# Substitutions in a minibinder against a DUF2267 domain-containing protein

The starting design is a helical, 86-residue minibinder that sits against a mostly helical face of a DUF2267 domain-containing protein.

Target: MALKEKFSTDDWTAVLQAPMLVGLAVTAADPGGLIGAVQESAAVASSVQQAEAGTIGAEIAEAYKTSEGRHAATDGVKPLVKGKKPAEISDAAIARVGEIVGMFDRTAPESASEFRTFLMDIATRVAEAAKEGGFLGFGGEPVSEPESKALDALRAKFQPQA

Starting design: NKEERRRRVRRRMRELVEEFVEEVKANPGLNFAERVKLLEKLGRKLAKVVEDEEELMEAKVILLILVNALFWDPSELKEAVEYIVQ

Structure prediction before any mutation:
Amino acid sequence: MALKEKFSTDDWTAVLQAPMLVGLAVTAADPGGLIGAVQESAAVASSVQQAEAGTIGAEIAEAYKTSEGRHAATDGVKPLVKGKKPAEISDAAIARVGEIVGMFDRTAPESASEFRTFLMDIATRVAEAAKEGGFLGFGGEPVSEPESKALDALRAKFQPQA
Amino acid sequence: NKEERRRRVRRRMRELVEEFVEEVKANPGLNFAERVKLLEKLGRKLAKVVEDEEELMEAKVILLILVNALFWDPSELKEAVEYIVQ
């Protein structure tokens, strides 16, 4: 029933960090300002909260309801940021998420596709969260070029459905 | 010098975040969307204080962590600030 029982404590902590790291990868790539960053950050939280019952996302959401789970999830973020430029942070977060997904594939293969889809959906929602209506309403691209590259890099790490 | 300037900027960011936490505490009836609007106000204030890309990314990380605490348990915002801004 609970997928966390398949993981070591360290590996489960890494799983809890993945949604935050996906959010970091995209928001670090976003050339927009801090208002957009608030909206992008809200997209991470709401996407986890809205996870469908009976999925890995819902188990992550349950962990996020506790102080311990939220602390574990945020511990993966600060080490990637210090002393780095935005592109370096985005690349580091993408690389780390790829490592987490690889570990998940080996540990819980029956849920691995579900986990990848959950993370890719978060990345997409974050990239679209702070777009000004003018771009969306006028046929312009809703996502900046650096964000598009970050999404493509995440897709490559996840090997989305063929 | 850059180190002294960055320490001043980080101190100002902490002060602004602490003001935000007090504003959330003073308005316990707000829903999440309304709290996000208060956080957007903080984002505007932080944008006036940050001076380089490193500080901008630090502010983005602060906002990401604050939204997570705000969404799940606002009573922990003060602890989240101390965890983040060390």
């Amino acid at each position: 029933m609970a997928l966390k029982e398949k993981f070591s404590t360290d590996d489960w902590t890494a799983v809890l960090q993945a949604p935050m790291l996906v959010g970091l990868a995209v928001t670090a790539a976003d050339p927009g300002g801090l208002i957009g960053a608030v909206q992008e950050s809200a997209a991470v939280a709401s996407s986890v909260q809205q996870a469908e019952a009976g999925t890995i996302g819902a188990e992550i959401a349950e962990a996020y309801k506790t102080s311990e789970g939220r602390h574990a999830a945020t511990d993966g973020v600060k080490p990637l940021v210090k002393g780095k430029k935005p592109a370096e942070i985005s690349d580091a977060a993408i690389a780390r998420v790829g490592e987490i997904v690889g570990m998940f594939d080996r540990t819980a293969p029956e849920s691995a596709s579900e986990f990848r889809t959950f993370l890719m959906d978060i990345a997409t929602r974050v990239a679209e969260a702070a777009k000004e209506g003018g771009f969306l309403g006028f046929g312009g691209e809703p996502v900046s070029e650096p964000e598009s590259k970050a999404l493509d890099a995440l897709r490559a790490k996840f090997q989305p459905q063929a | 010098n850059k180190e002294e300037r960055r320490r001043r900027v980080r101190r100002r960011m902490r002060e602004l975040v602490e003001e935000f936490v007090e504003e959330v505490k003073a308005n316990p009836g707000l829903n999440f969307a309304e709290r996000v609007k208060l956080l957007e106000k903080l984002g505007r204030k932080l944008a006036k204080v940050v001076e380089d890309e490193e500080e901008l990314m630090e502010a983005k990380v602060i906002l990401l962590i604050l939204v997570n605490a705000l969404f799940w348990d606002p009573s922990e915002l003060k602890e989240a600030v101390e965890y983040i801004v060390q």

Binder helix 3 runs along the site, from target Pro86 past Leu34 and Val38 to Tyr64. Helices 2 and 4 flank it, and an acidic binder loop meets target Arg70. All structures and binding outcomes here are computed, and none is measured.

## Ala69Val

Binder Ala69, in helix 3, has no steady target contact. With Ala69Val, predicted binding comes out stronger than for the start, and this mutant becomes the running best. Valine makes no steady contact either, so contacts do not explain the gain.

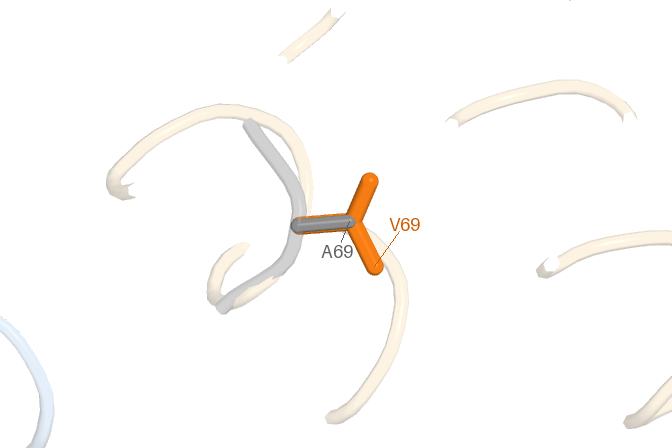
Ala69Val, with the old side chain gray and the new one orange; target residues, blue in close-ups, are too distant to appear. Throughout, dashed lines are the polar contacts of just the one model drawn; a bond that most other predictions lack is treated as absent in the text.

## Glu54Lys

Binder Glu54, in helix 3, rests against target Gly83. Relative to the running best, Glu54Lys is predicted to disfavor complex formation. Lysine holds no steady contact, and its charge may be unwelcome near target Lys84.

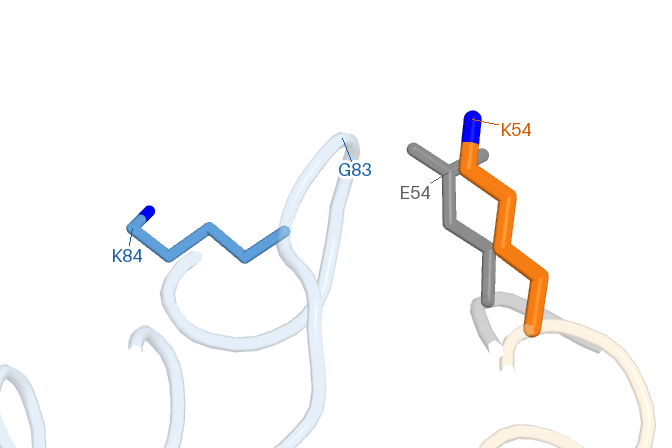
Glu54Lys with target Gly83 and Lys84.

## Glu76Asn

Binder loop residue Glu76 hydrogen-bonds to target Ser67 and forms a salt bridge with Arg70. Given Glu76Asn, the model would expect diminished binding. The shorter, neutral asparagine only grazes both partners, suggesting that charge and reach matter.

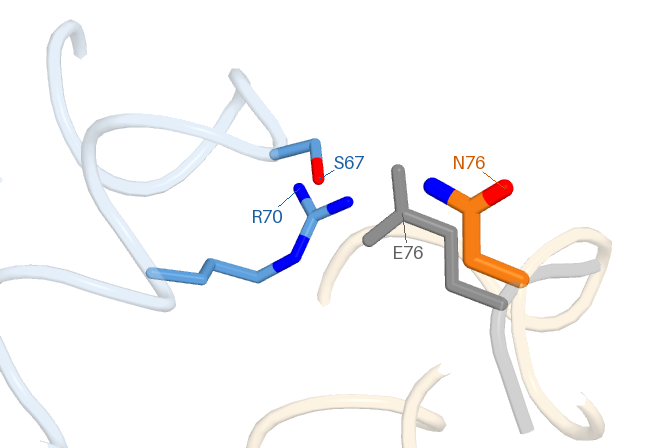
Glu76Asn with target Ser67 and Arg70.

## Gly43His

Binder Gly43, in helix 2, lightly brushes target Leu34 and Ile35. With Gly43His, computed binding comes out far weaker than for the running best. Histidine meets target Leu34 and Val38 and hydrogen-bonds to the Leu34 backbone, but binder Glu40 and Arg44 lose target Ile35. The ring probably wedges the helices apart.

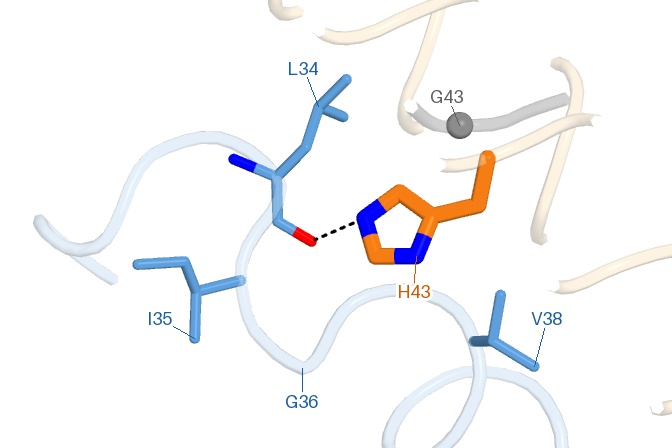
Gly43His with target Leu34, Ile35, Gly36 and Val38.

## Asp73Met

Binder loop residue Asp73 forms a salt bridge with target Arg70. Relative to the running best, Asp73Met seems to disfavor the modelled complex. Methionine scarcely reaches the arginine, and the lost charge pairing is the likely cost.

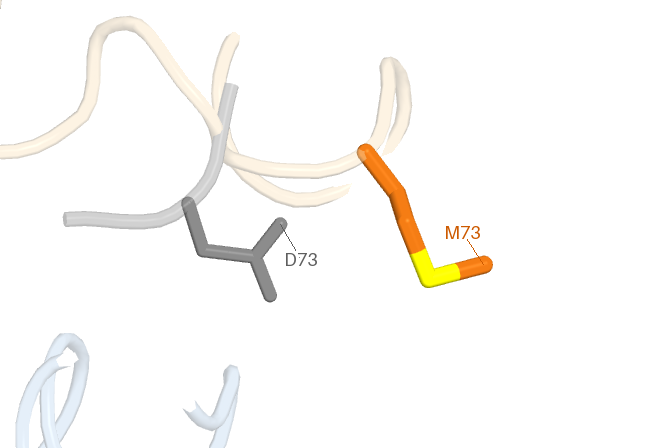
Asp73Met, with the old binder laid onto the new pose.

## Val61Gln

Binder Val61, in helix 3, touches target Val77 and Val81. Given Val61Gln, the model would expect essentially unaltered binding, and valine stays. Glutamine keeps both contacts and adds target Lys78, so its methylenes may stand in for valine.

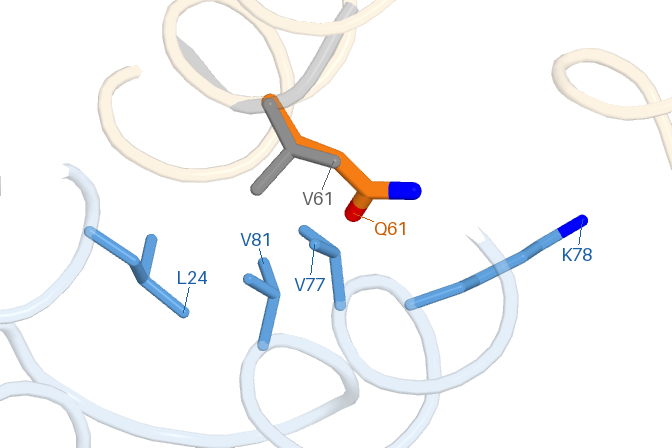
Val61Gln with target Leu24, Val77, Lys78 and Val81.

## Gly43Ala

Binder Gly43 has only glancing contact with target Leu34 and Ile35. With Gly43Ala, predicted binding comes out about equal to the running best, which keeps glycine. The methyl settles against both residues, while binder Glu40 loses its hydrogen bond to target Gln39. There appears to be room for alanine, though not histidine.

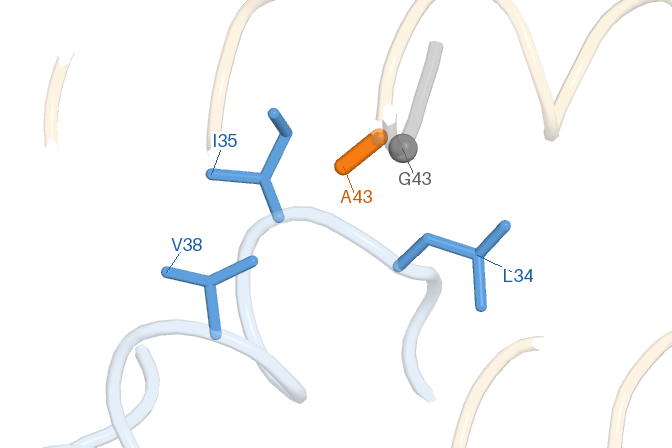
Gly43Ala with target Leu34, Ile35 and Val38.

## Met57Arg

Binder Met57, in helix 3, nestles among target Ala28, Pro86 and Ile89. Relative to the running best, Met57Arg is predicted to strongly disfavor complex formation. Arginine keeps target Pro86 and hydrogen-bonds to the Ala28 backbone, but loses Ile89. That bond probably cannot repay placing a charge in a nonpolar pocket.

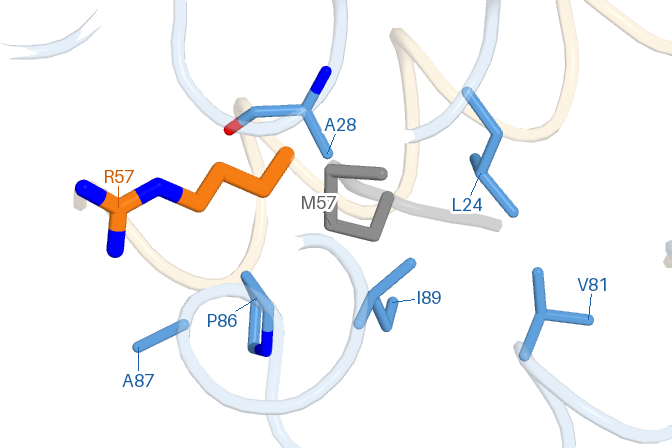
Met57Arg with target residues including Ala28, Pro86 and Ile89.

## Ala59Tyr

Binder Ala59, in helix 3, lies against target Leu34. Given Ala59Tyr, the model would expect greatly diminished binding. Tyrosine still touches that leucine, but binder Lys60 no longer does, suggesting that the ring crowds a close fit.

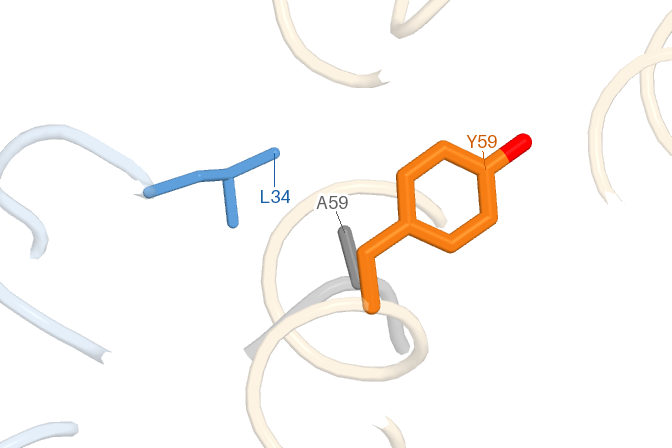
Ala59Tyr with target Leu34.

## Leu39Ala

Binder Leu39, in helix 2, contacts target Val38. With Leu39Ala, computed binding comes out stronger than for the running best, and the substitution is carried forward with Ala69Val. Alanine keeps the contact, while binder Leu64 gains target Leu24 and a backbone hydrogen bond to target Ser41. Less bulk may let helix 3 seat better.

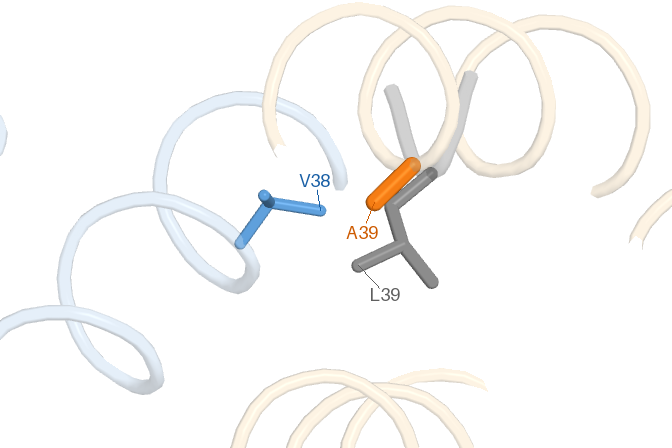
Leu39Ala with target Val38.

## Glu79Ser

Binder Glu79, in helix 4, hydrogen-bonds to target His71. Relative to the running best, Glu79Ser seems to leave modelled complex formation unaffected, and it is not kept. Serine has no steady contact, so this bond is probably dispensable.

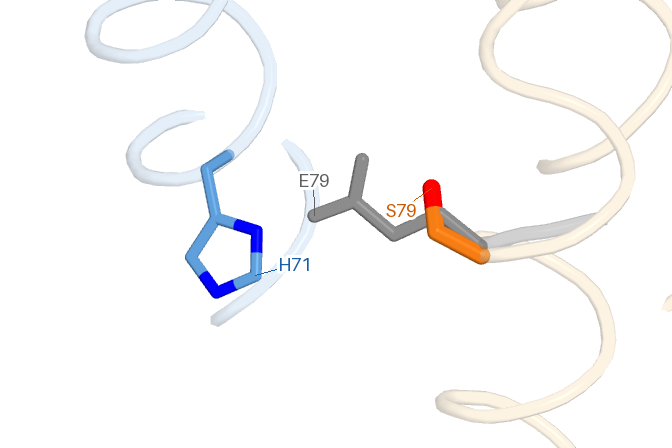
Glu79Ser with target His71.

## Val36Phe

Binder Val36, in helix 2, skims target Val38 and Ala42. Given Val36Phe, the model would expect about the same binding, and valine remains. The ring covers target Val38, Gln39 and Ala42, but binder Phe32, Ala39 and Glu40 lose packing. Gains and losses plausibly cancel.

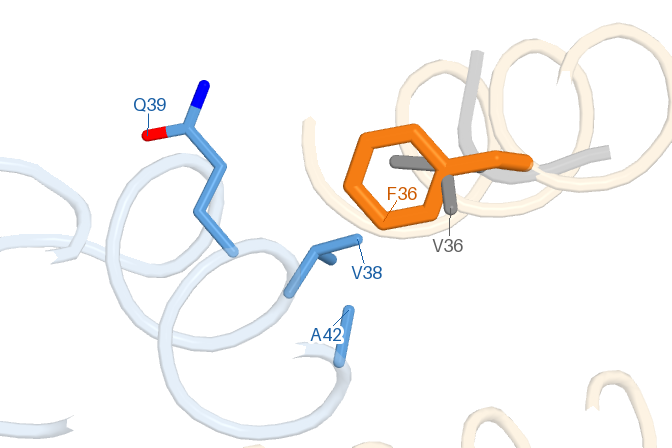
Val36Phe with target Val38, Gln39 and Ala42.

## Met57Ile

Binder Met57 occupies the pocket of target Ala28, Pro86 and Ile89. With Met57Ile, predicted binding comes out about equal to the running best, which retains methionine. Isoleucine reaches the same residues. Alongside the arginine mutant, this suggests that nonpolar character matters more than exact shape.

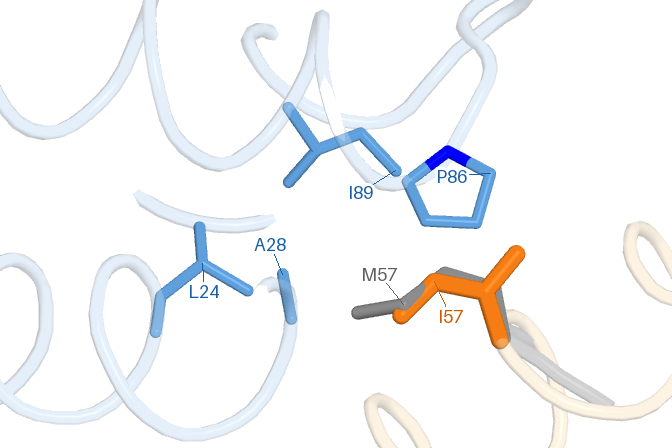
Met57Ile with target Leu24, Ala28, Pro86 and Ile89.

## Phe71Ala

Binder Phe71, late in helix 3, lies across target Ala45, Ser46 and Gln49. Relative to the running best, Phe71Ala is predicted to favor complex formation, and it joins Ala69Val and Leu39Ala. Alanine gives up the packing, but its backbone hydrogen-bonds to target Gln49. Removing the ring may let the helix end approach this partly polar surface.

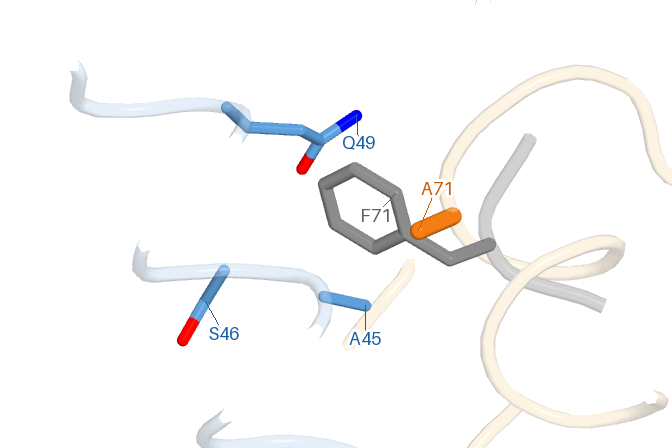
Phe71Ala with target Ala45, Ser46 and Gln49.

## Leu63Ile

Binder Leu63, in helix 3, meets target Leu34 and Val38. Given Leu63Ile, the model would expect little change in binding, so leucine stays. Isoleucine holds both contacts and adds target Ala37, and the patch apparently accepts either isomer.

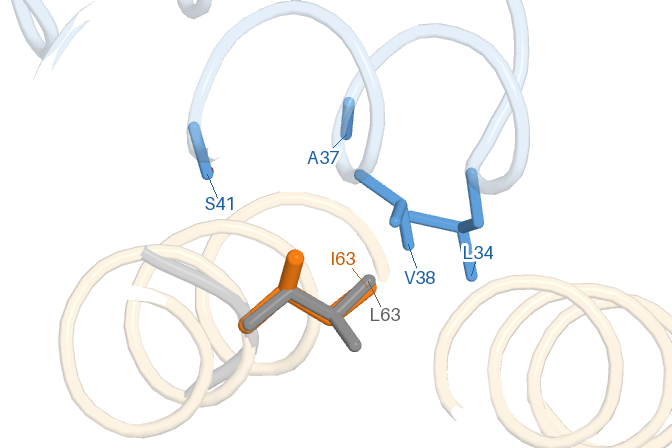
Leu63Ile with target Leu34, Ala37, Val38 and Ser41.

## Trp72Asp

Binder Trp72, at the end of helix 3, sits among target Val48, Gln49, Ala61, Tyr64, Lys65 and Arg70. With Trp72Asp, computed binding comes out far weaker than for the running best. Aspartate retains only a faint touch on target Arg70. A small carboxylate presumably cannot replace the broad surface buried by the indole.

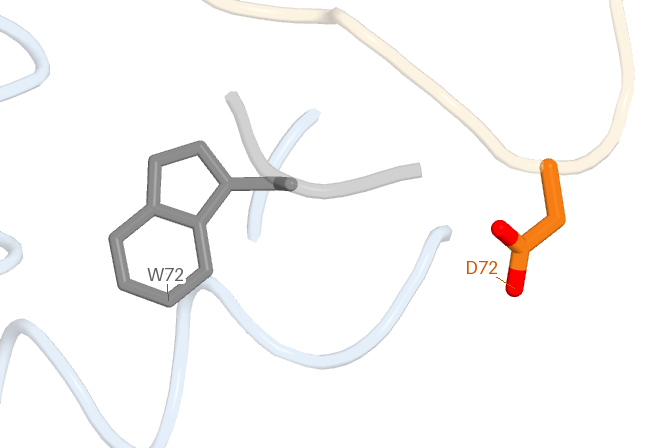
Trp72Asp, with the old binder laid onto the new pose.

## Glu40Thr

Binder Glu40, in helix 2, leans on target Ile35 and Val38 and hydrogen-bonds to Gln39. Relative to the running best, Glu40Thr is predicted to leave complex formation about unchanged, and it is not kept. Threonine touches only target Ile35, suggesting that the hydrogen bond contributes little.

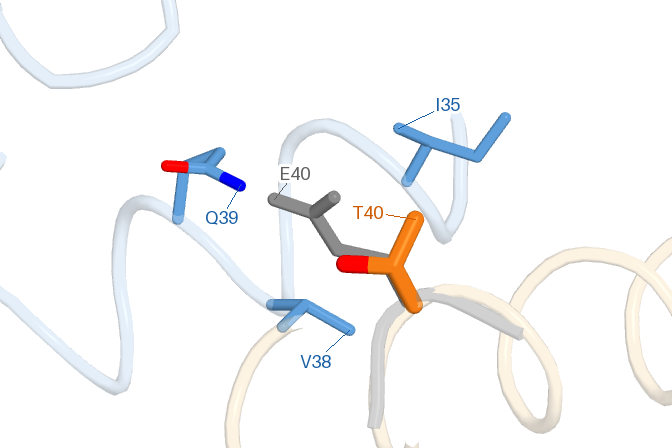
Glu40Thr with target Ile35, Val38 and Gln39.

## Glu40Pro

Proline now replaces binder Glu40, the partner of target Ile35, Val38 and Gln39. Given Glu40Pro, the model would expect sharply diminished binding. Proline contacts only target Val38, and binder Phe32 and Val36 lose target Ala42. Since threonine is tolerated, the likely cause is distortion of helix 2 by proline, which lacks a backbone amide hydrogen.

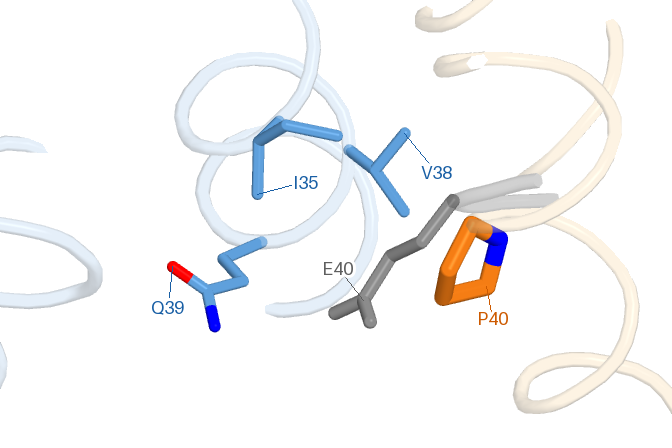
Glu40Pro with target Ile35, Val38 and Gln39.

## Leu39Ala, Ala69Val and Phe71Ala together

The best design overall carries these three substitutions. Its predicted binding is far better than that of the start, and its interface is modelled with confidence.

Final design: NKEERRRRVRRRMRELVEEFVEEVKANPGLNFAERVKLAEKLGRKLAKVVEDEEELMEAKVILLILVNVLAWDPSELKEAVEYIVQ

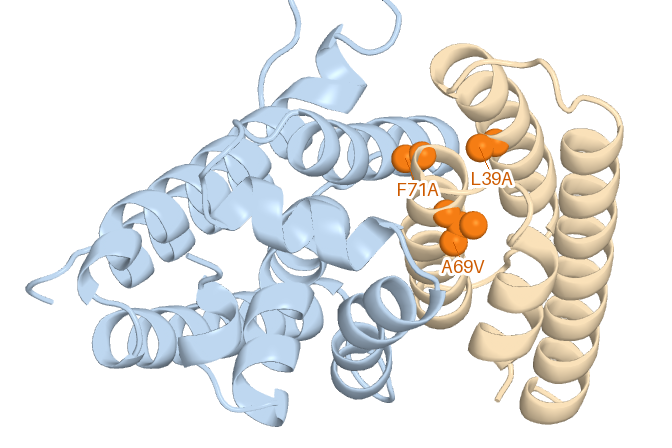
The final complex, with the target pale blue, the binder pale orange, and Leu39Ala, Ala69Val and Phe71Ala as orange spheres.

## What this target wants from a binder

The predictions favor a helix with nonpolar anchors near both ends: binder Trp72 in the site around target Val48 and Tyr64, and methionine or isoleucine at binder position 57 against target Ala28, Pro86 and Ile89. Between them, binder position 63 takes leucine or isoleucine, and 61 takes valine or glutamine. Binder Lys60 hydrogen-bonds to the target backbone at Thr27 and Asp30, and binder Leu64 meets target Met20, though neither is varied here.

Small side chains are favored where the chains run close: glycine or alanine at binder position 43 and alanine at 59, both beside target Leu34, and alanine at binder positions 39 and 71. Valine is preferred to alanine at 69, for reasons the contacts do not reveal.

The predictions also favor keeping binder Glu54, Asp73 and Glu76 acidic. The latter two pair with target Arg70 in earlier designs, although none of the three is a steady contact in the final complex. The hydrogen bonds from binder Glu40 and Glu79 appear optional.

The substitutions to avoid most are those with the largest predicted losses: a charged residue at either anchor, a bulky ring at binder position 43 or 59, and proline at position 40 within helix 2.